# Shaping a minibinder against the active-site surface of thioredoxin

The surface around the catalytic cysteines of thioredoxin poses a chemical problem: it is shallow, and it mixes nonpolar patches with polar groups that give up water only at a cost. Here a thioredoxin from the fungal group leotiomyceta is the target of a 72-residue minibinder. Every structure below is modeled, and every binding verdict is a prediction drawn from it, not a measurement.

Target sequence: MSNVVTLKDKAEFDELLKSGRPVAVQAHAEWCGPCKAISPIFEKHSSNTSYSDIVFARFDTDEVADLSQELGIRSIPAFFAFKDGNKVDGVTGANPPALEALLKGLKAPNAEA

Starting binder sequence: EEYIDLSKEELKELAKKIKKEAKKKEDFNFNFNSFRDHHQLEIRFKGKNYIFRSKDEKEKDYFIELFIELFQ

Structure prediction before any mutation:
């Protein structure tokens, strides 16, 4: 079971950031084998009750190129953590322990400011 | 960043060594990145960093599956 929202454009991404909830975003593309390997892991995290306060989302870097450029993506998969509309963490590549660390850091109350 | 460049054959041998010698998930780490013109796999094992680069999609798929299974 997955709770990952697919973003179709930058406007949907901007609206997610306004929700007031922490956001974890996966950037991917159909040509990306490592994306296919890590996506099930990301989806499993989205259903983990420990992360129920986190909005999980993904977008295709070819379909939403303006967001990809804004985030400075040079390789995929890439994962970004947002709090209060600000990027607070990022992971480049398919690296399951790093993704888990990003999510654990995102769920902490008031990220160490 | 001192990366040891691996051939395909050296990567296969490293994978066998990791399967035999790693006792916990923390004993090794890997990271797969896809760029538009190539793929790269980085591995950390026993204090050393390794890198393998390939433009071959079949090699990429094989090693992705291999290392994901080793991690699990």
């Amino acid at each position: 079971m997955s709770n990952v929202v697919t973003l179709k454009d930058k406007a949907e991404f901007d609206e997610l950031l306004k929700s007031g909830r922490p956001v974890a975003v996966q950037a991917h593309a159909e040509w990306c084998g490592p994306c296919k390997a890590i996506s099930p892991i990301f989806e499993k995290h989205s259903s983990n009750t420990s992360y129920s306060d986190i909005v999980f989302a993904r977008f295709d870097t070819d379909e939403v190129a303006d967001l990809s450029q804004e985030l400075g993506i040079r390789s995929i998969p890439a994962f970004f953590a947002f709090k209060d509309g600000n990027k607070v963490d990022g992971v480049t590549g398919a690296n399951p322990p790093a993704l888990e660390a990003l999510l654990k850091g995102l769920k902490a109350p008031n990220a160490e400011a | 960043e001192e990366y040891i460049d691996l051939s395909k054959e050296e990567l296969k041998e490293l994978a066998k060594k990791i399967k035999k010698e790693a006792k916990k998930k923390e004993d090794f780490n890997f990271n797969f990145n896809s760029f538009r013109d190539h793929h790269q796999l980085e591995i950390r094992f026993k204090g050393k960093n390794y890198i393998f680069r390939s433009k071959d999609e079949k090699e990429k798929d094989y090693f992705i599956e291999l290392f994901i299974e080793l991690f699990q």

The starting design has no reliably predicted position on the target. Each new design is made from the running best and compared with it, and all mutations are in the binder.

## 1. Lysine at position 34

Predicted binding verdict, lysine in place of Ser34 in the binder: worsened. This position lies in the first strand. Neither version docks convincingly, so contacts cannot explain the decline, and the starting design remains the running best.

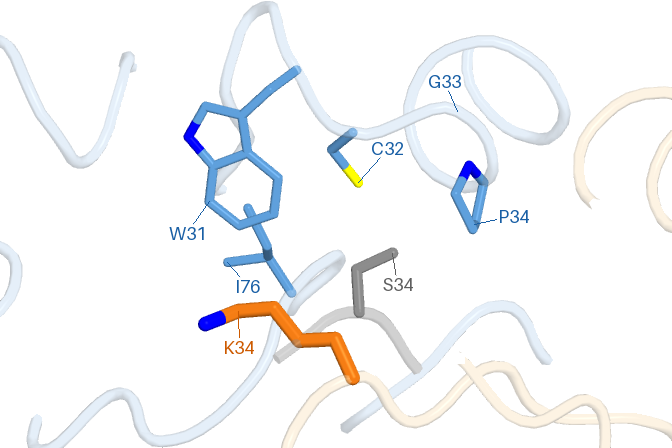
Lysine (orange) in place of binder Ser34 (gray), with target Trp31, Cys32, Pro34 and Ile76 in blue. The close-ups each come from a single predicted structure, whose polar contacts are dashed; the description keeps to bonds found in a majority of the models.

## 2. Valine at 35, tyrosine at 71

If valine goes in place of Phe35 and tyrosine in place of Phe71, the running best is expected to remain the better binder. The mutations fall in the first strand and second helix. Placement stays uncertain, and their effects cannot be separated.

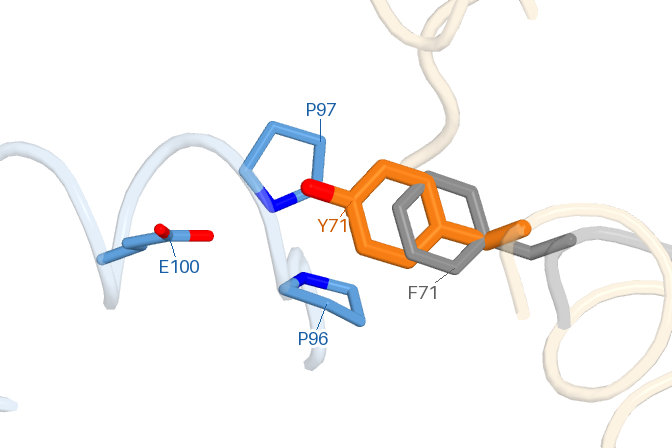
Tyrosine in place of binder Phe71, with target Pro96, Pro97 and Glu100.

## 3. Histidine at 31

Modeling histidine in place of Asn31 suggests poorer binding to the target. An imidazole ring replaces an amide on the first strand, but there is no dependable complex in which to interpret the exchange.

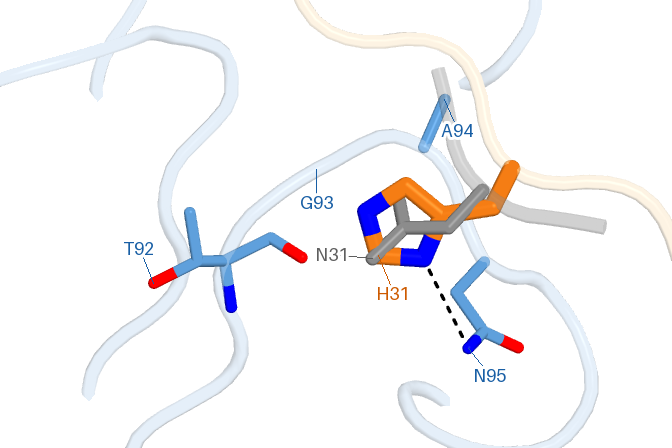
Histidine in place of binder Asn31, with target Thr92 through Asn95.

## 4. Leucine at 30, tyrosine at 32, aspartate at 34

With leucine in place of Phe30, tyrosine in place of Phe32 and aspartate in place of Ser34, the predicted verdict is worsened binding. All three alter the first strand. The binder still finds no settled position, leaving the cause open.

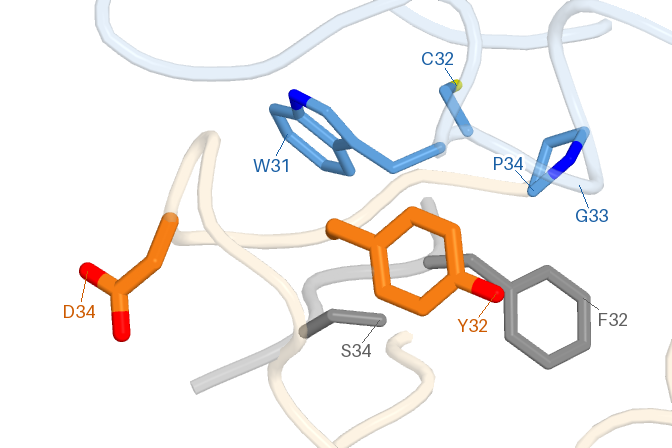
Binder Tyr32 and Asp34 with target Trp31 through Pro34, the old binder overlaid on the new pose.

## 5. Alanine at 34, phenylalanine at 68

If alanine goes in place of Ser34 and phenylalanine in place of Ile68, the running best is predicted to be far outperformed. A defined complex now appears. Binder Ala34 rests against target Cys32 and Pro34, and its backbone hydrogen-bonds to that of target Ile76. From the second helix, Phe68 meets target Ala37, Ile38, Ile41, Ala94 and Pro96.

A methyl group plausibly suits the close approach of the strand, while the aromatic ring covers a nonpolar patch. Neither mutation can be credited alone, and both are carried forward.

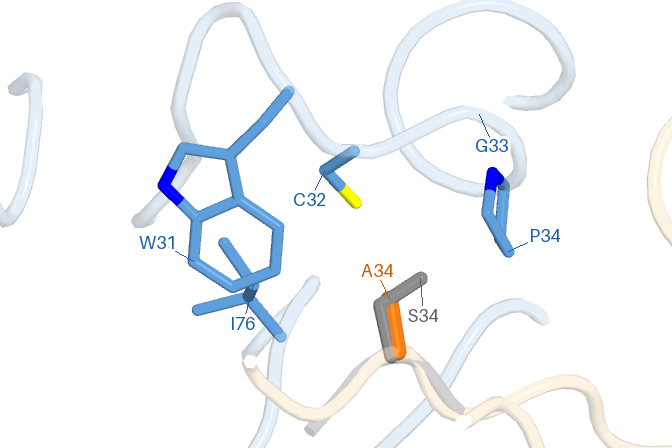
Alanine in place of binder Ser34, with target Trp31, Cys32, Pro34 and Ile76.

## 6. Leucine at 33, isoleucine at 60

Modeling leucine in place of Asn33 and isoleucine in place of Lys60 suggests better binding. On the first strand, Asn33 hydrogen-bonds to target Ser75 and the Gly93 backbone and touches Thr92; leucine keeps only the packing against Ser75. On the second helix, Lys60 grazes target Trp31 and Gly33, whereas isoleucine makes no lasting contact.

Binder His39 newly reaches target Pro34, but with hydrogen bonds lost, the contacts do not readily explain the gain. Both mutations are kept.

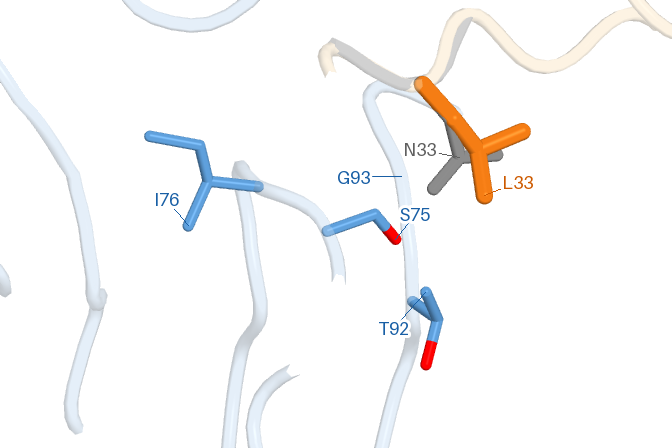
Leucine in place of binder Asn33, with target Ser75, Ile76, Thr92 and Gly93.

## 7. Tryptophan at 32

Predicted binding verdict, tryptophan in place of Phe32: greatly worsened. Both first-strand residues lie against target Pro34 and share a backbone hydrogen bond with Ala94, and the indole also reaches Gly33 and Ala37. Binder Leu33 gains target Gly93.

However, binder Asn29 loses its hydrogen bond to target Asn95, while binder Phe30 and Asn31 stop packing against target Pro96 and Asn95, respectively. The larger ring probably displaces the neighboring stretch of strand.

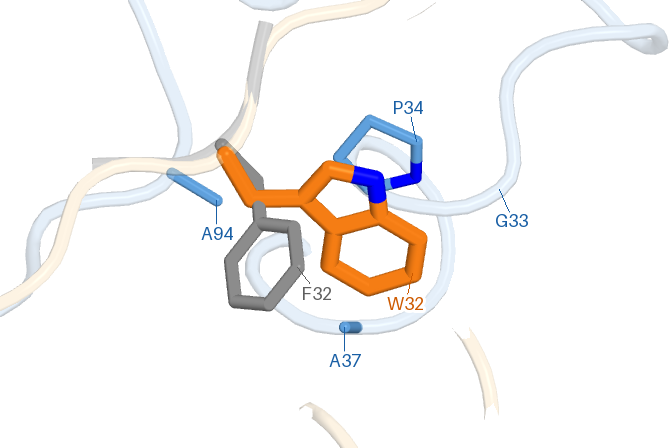
Tryptophan in place of binder Phe32, with target Gly33, Pro34, Ala37 and Ala94.

## 8. Leucine at 29, tyrosine at 32, glutamate at 36

If leucine goes in place of Asn29, tyrosine in place of Phe32 and glutamate in place of Arg36, the running best is expected to remain much the better binder. The design no longer docks reliably.

In the running best, Asn29 hydrogen-bonds to target Asn95, Phe32 covers target Pro34, and the loop residue Arg36 forms a salt bridge with target Asp62. Leucine cannot make that side-chain hydrogen bond and glutamate could repel the aspartate, but any of the three may contribute.

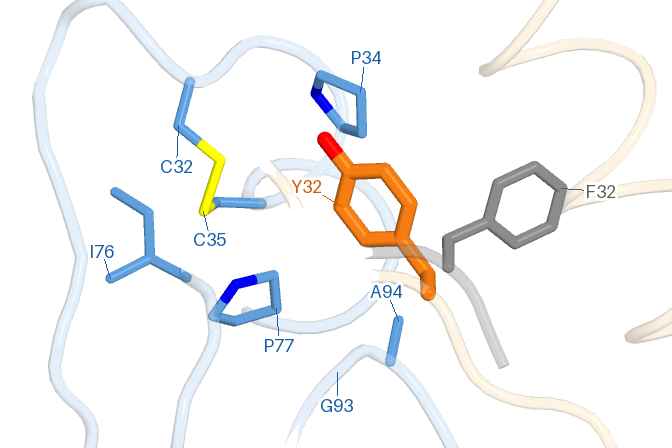
Tyrosine in place of binder Phe32, with target Cys32, Pro34, Ile76 and Ala94.

## 9. Phenylalanine at 39

Modeling phenylalanine in place of His39 suggests better binding. Both second-strand residues touch target Pro34, and the less polar ring is probably a better partner for proline. Binder Leu33 gains target Gly93, and Ala34 trades target Cys32 for Trp31. The improvement comes even though binder Arg36 loses target Trp31 and its salt bridge to Asp62. Phe39 is carried forward.

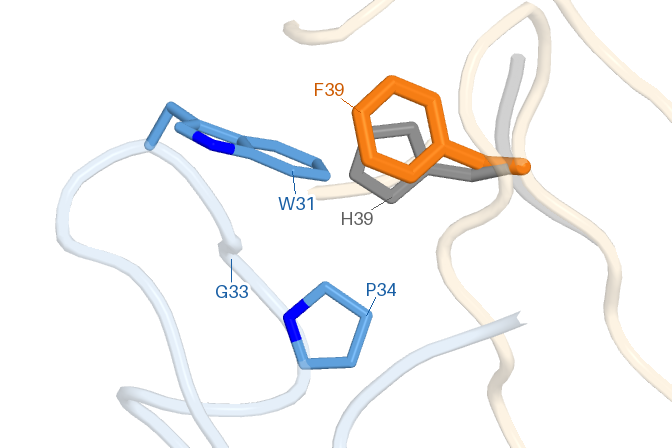
Phenylalanine in place of binder His39, with target Trp31, Gly33 and Pro34.

## 10. Glycine at 29

With glycine in place of Asn29, the predicted verdict is worsened binding. The hydrogen bond to target Asn95 disappears, although binder Ala34 regains target Cys32. The lost bond is a likely cause, and the flexibility of glycine may also loosen the first strand.

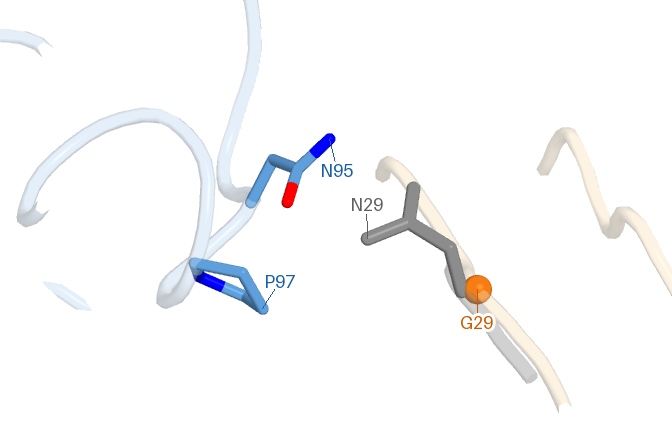
Glycine in place of binder Asn29, with target Asn95 and Pro97.

## 11. Valine at 31, alanine at 33, asparagine at 61

If valine goes in place of Asn31, alanine in place of Leu33 and asparagine in place of Asp61, the running best is predicted to stay ahead. Valine still touches target Gly93 and Asn95 but lacks the amide's hydrogen bonds to the backbone of Thr92 and Ala94. Alanine only brushes the target, where leucine packs against Ser75, Thr92 and Gly93. Position 61, in the second helix, skims target Gly33 either way.

Binder Asn29 also loses its bond to target Asn95, and Ala34 its packing against target Ile76. The strand appears less firmly held, though no mutation is isolated.

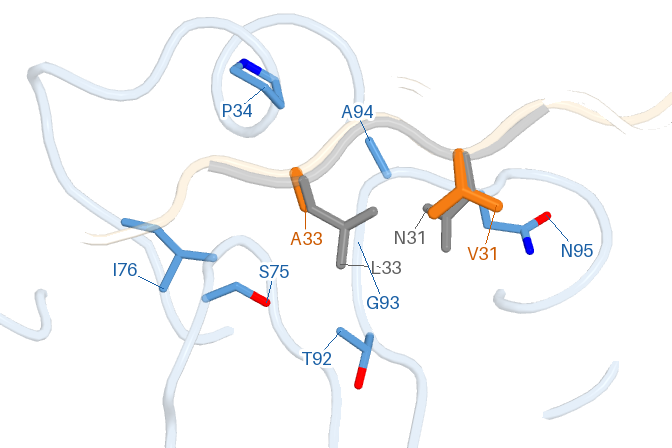
Valine and alanine in place of binder Asn31 and Leu33, with target Ser75 and Thr92 through Asn95.

## 12. Tyrosine at 34, leucine at 71

Modeling tyrosine in place of Ala34 and leucine in place of Phe71 suggests far poorer binding. Tyrosine retains alanine's contacts with target Trp31, Pro34 and Ile76, including the backbone bond, and adds Cys32. On the second helix, leucine keeps target Pro96 but loses Pro97. Crowding at binder position 34 is plausible, although the contacts alone do not explain so large a drop.

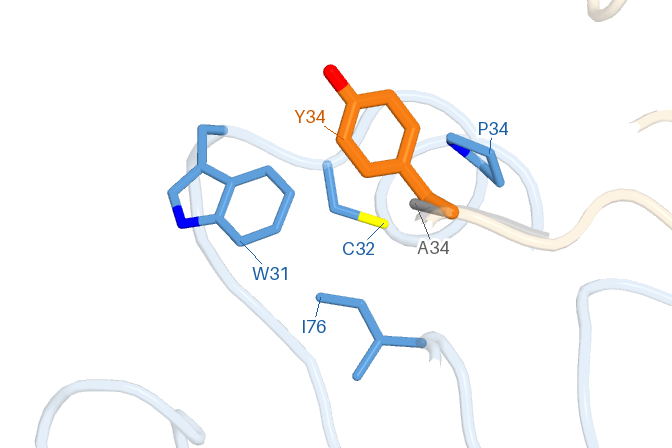
Tyrosine in place of binder Ala34, with target Trp31, Cys32, Pro34 and Ile76.

## 13. Tyrosine at 71

Predicted binding verdict, tyrosine in place of Phe71: about steady. Either ring lies against target Pro96 and Pro97, so the hydroxyl seems tolerated without benefit. The running best keeps phenylalanine.

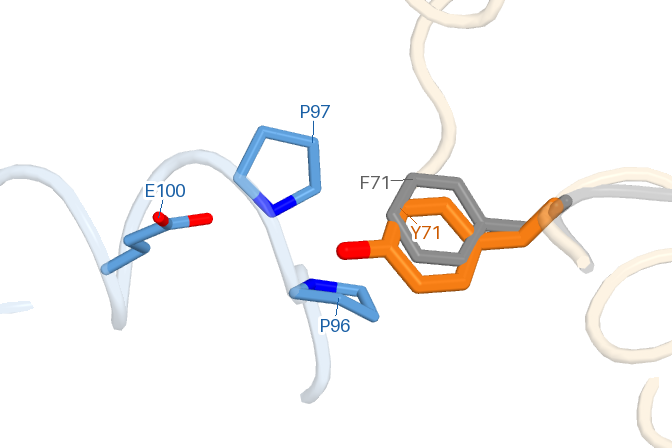
Tyrosine in place of binder Phe71, with target Pro96, Pro97 and Glu100.

## 14. Leucine at 51

If leucine goes in place of Ile51, the running best is expected to be roughly matched. Neither third-strand residue holds a contact with the target, and binder Leu33 loses target Gly93 at little apparent cost. The mutation is not retained.

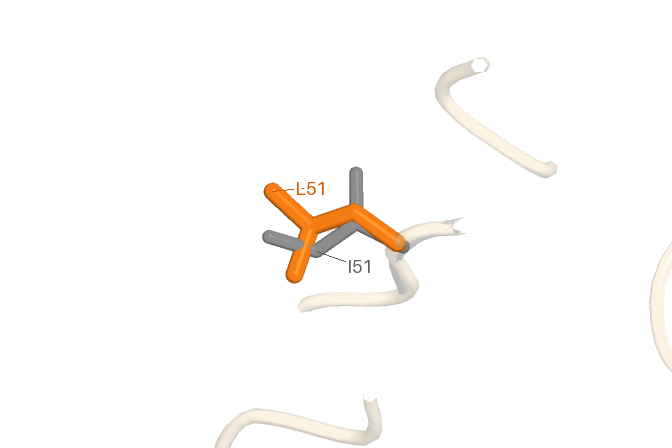
Leucine in place of binder Ile51, with no target residue near enough to draw.

## 15. Methionine at 11, glutamate at 40, leucine at 71

Modeling methionine in place of Leu11, glutamate in place of Gln40 and leucine in place of Phe71 suggests better binding. Positions 11 (first helix) and 40 (second strand) have no persistent target contact before or after. Leu71 keeps target Pro96 and gives up Pro97. Binder Ala34 gains target Cys32, while Leu33 loses target Thr92 and Gly93.

These shifts leave the gain unexplained, and all three mutations are carried forward. Because Leu71 is accommodated here, Tyr34 becomes the likelier cause of the decline in design 12.

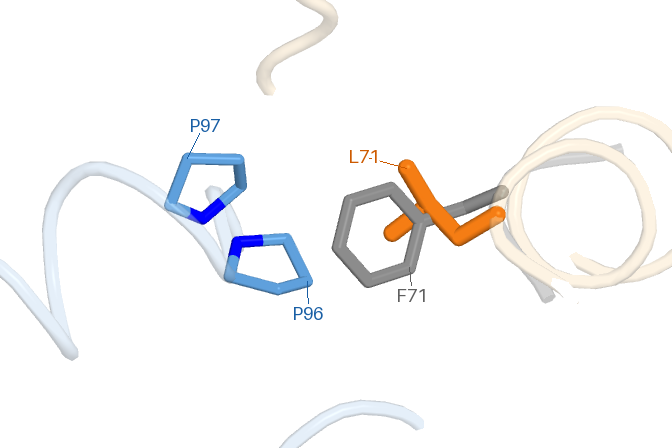
Leucine in place of binder Phe71, with target Pro96 and Pro97.

## 16. Tyrosine at 32

With tyrosine in place of Phe32, the predicted verdict is greatly worsened binding. Tyrosine preserves the contact with target Pro34 and the backbone bond to Ala94, and adds Gly33. Binder Leu33 recovers target Thr92 and Gly93, but binder Ile64 leaves target Gly33 and Pro34, and Asn31 stops packing against target Asn95. As with tryptophan, the site seems too tight for a side chain larger than phenylalanine, and burying a hydroxyl may add to the cost.

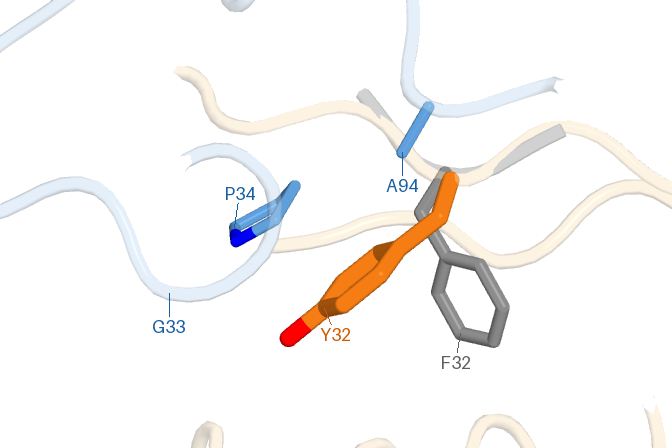
Tyrosine in place of binder Phe32, with target Gly33, Pro34 and Ala94.

## 17. Tyrosine at 39, threonine at 54

If tyrosine goes in place of Phe39 and threonine in place of Ser54, the running best is predicted to be about matched. The new ring still meets target Pro34, and position 54, on the third strand, has no stable target contact in either form. Binder Ala34 loses target Cys32. Neither mutation is kept.

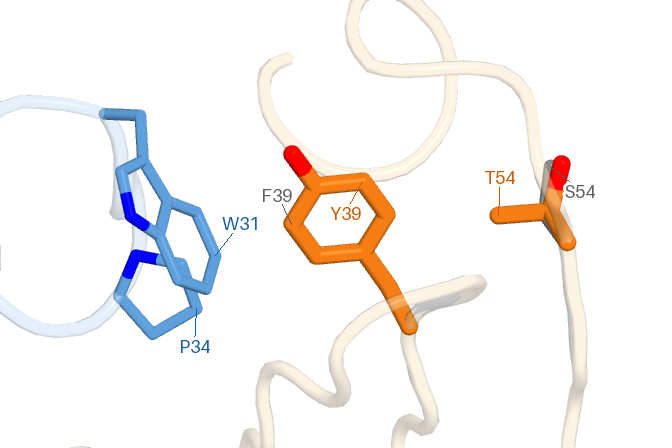
Tyrosine and threonine in place of binder Phe39 and Ser54, with target Trp31 and Pro34.

## 18. Tyrosine at 32, glutamate at 61, leucine at 68

Modeling tyrosine in place of Phe32, glutamate in place of Asp61 and leucine in place of Phe68 suggests far poorer binding. Tyr32 again adds target Gly33 as binder Ile64 loses Gly33 and Pro34. Glu61 drops aspartate's light touch on target Gly33, and Leu68 holds none of the ring's contacts with target Ala37, Ile38, Ile41 and Pro96. Binder Asn29 also loses its bond to target Asn95.

A new hydrogen bond from binder Glu57 to the target Gly33 backbone, and packing of Leu33 against target Thr92 and Gly93, do not compensate. Tyr32 alone causes a large predicted loss, so the cost of the other mutations is uncertain.

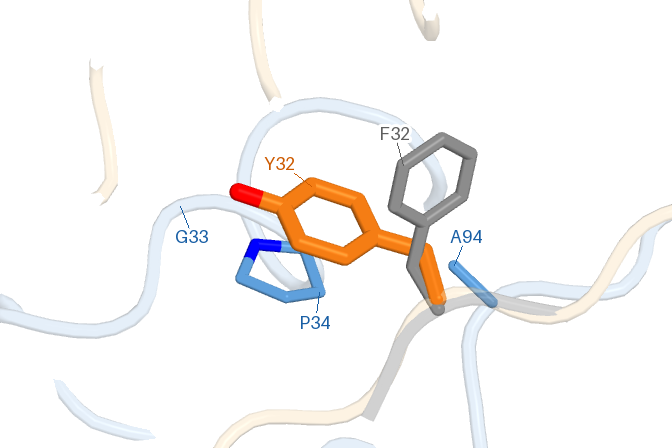
Tyrosine in place of binder Phe32, with target Gly33, Pro34 and Ala94.

## The best design and what the target favors

Design 15 is the best overall, with a confidently modeled interface and far better predicted binding than the start. It carries Met11, Leu33, Ala34, Phe39, Glu40, Ile60, Phe68 and Leu71.

Final binder sequence: EEYIDLSKEEMKELAKKIKKEAKKKEDFNFNFLAFRDHFELEIRFKGKNYIFRSKDEKEIDYFIELFFELLQ

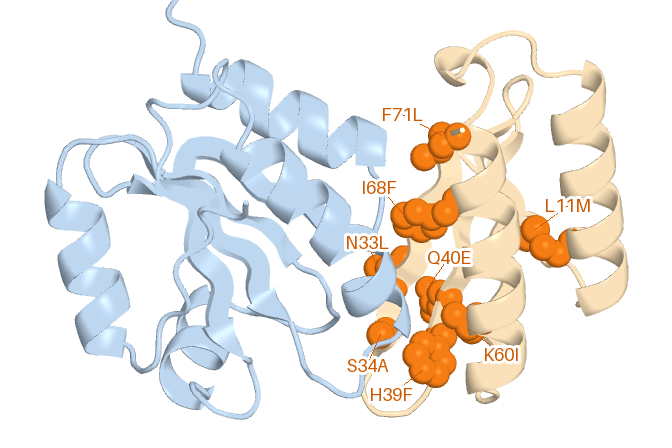
The final complex, with the target pale blue, the binder pale orange and side chains that differ from the start as orange spheres.

The predictions favor a binder strand that pairs with the target backbone, from position 32 to Ala94 and from position 34 to Ile76. Amides reinforce it: binder Asn29 bonds to target Asn95, and Asn31 to the backbone of target Thr92 and Ala94. Binder Leu33 and Phe35 rest on target Ser75. Binder Arg36 again pairs with target Asp62 in the final model, although design 9 improves without that bridge.

They also favor nonpolar cover for the target's prolines. Binder Phe32, Ile64 and phenylalanine or tyrosine at 39 surround target Pro34. Binder Phe30, Phe68 and a more permissive hydrophobic position 71 meet target Pro96, with Phe68 extending to target Ala37, Ile38 and Ile41.

The clearest predicted liability is tyrosine or tryptophan at binder position 32, followed by glycine at 29. Combined mutations argue, less firmly, for keeping position 34 small, an amide at 31 and an aromatic ring at 68.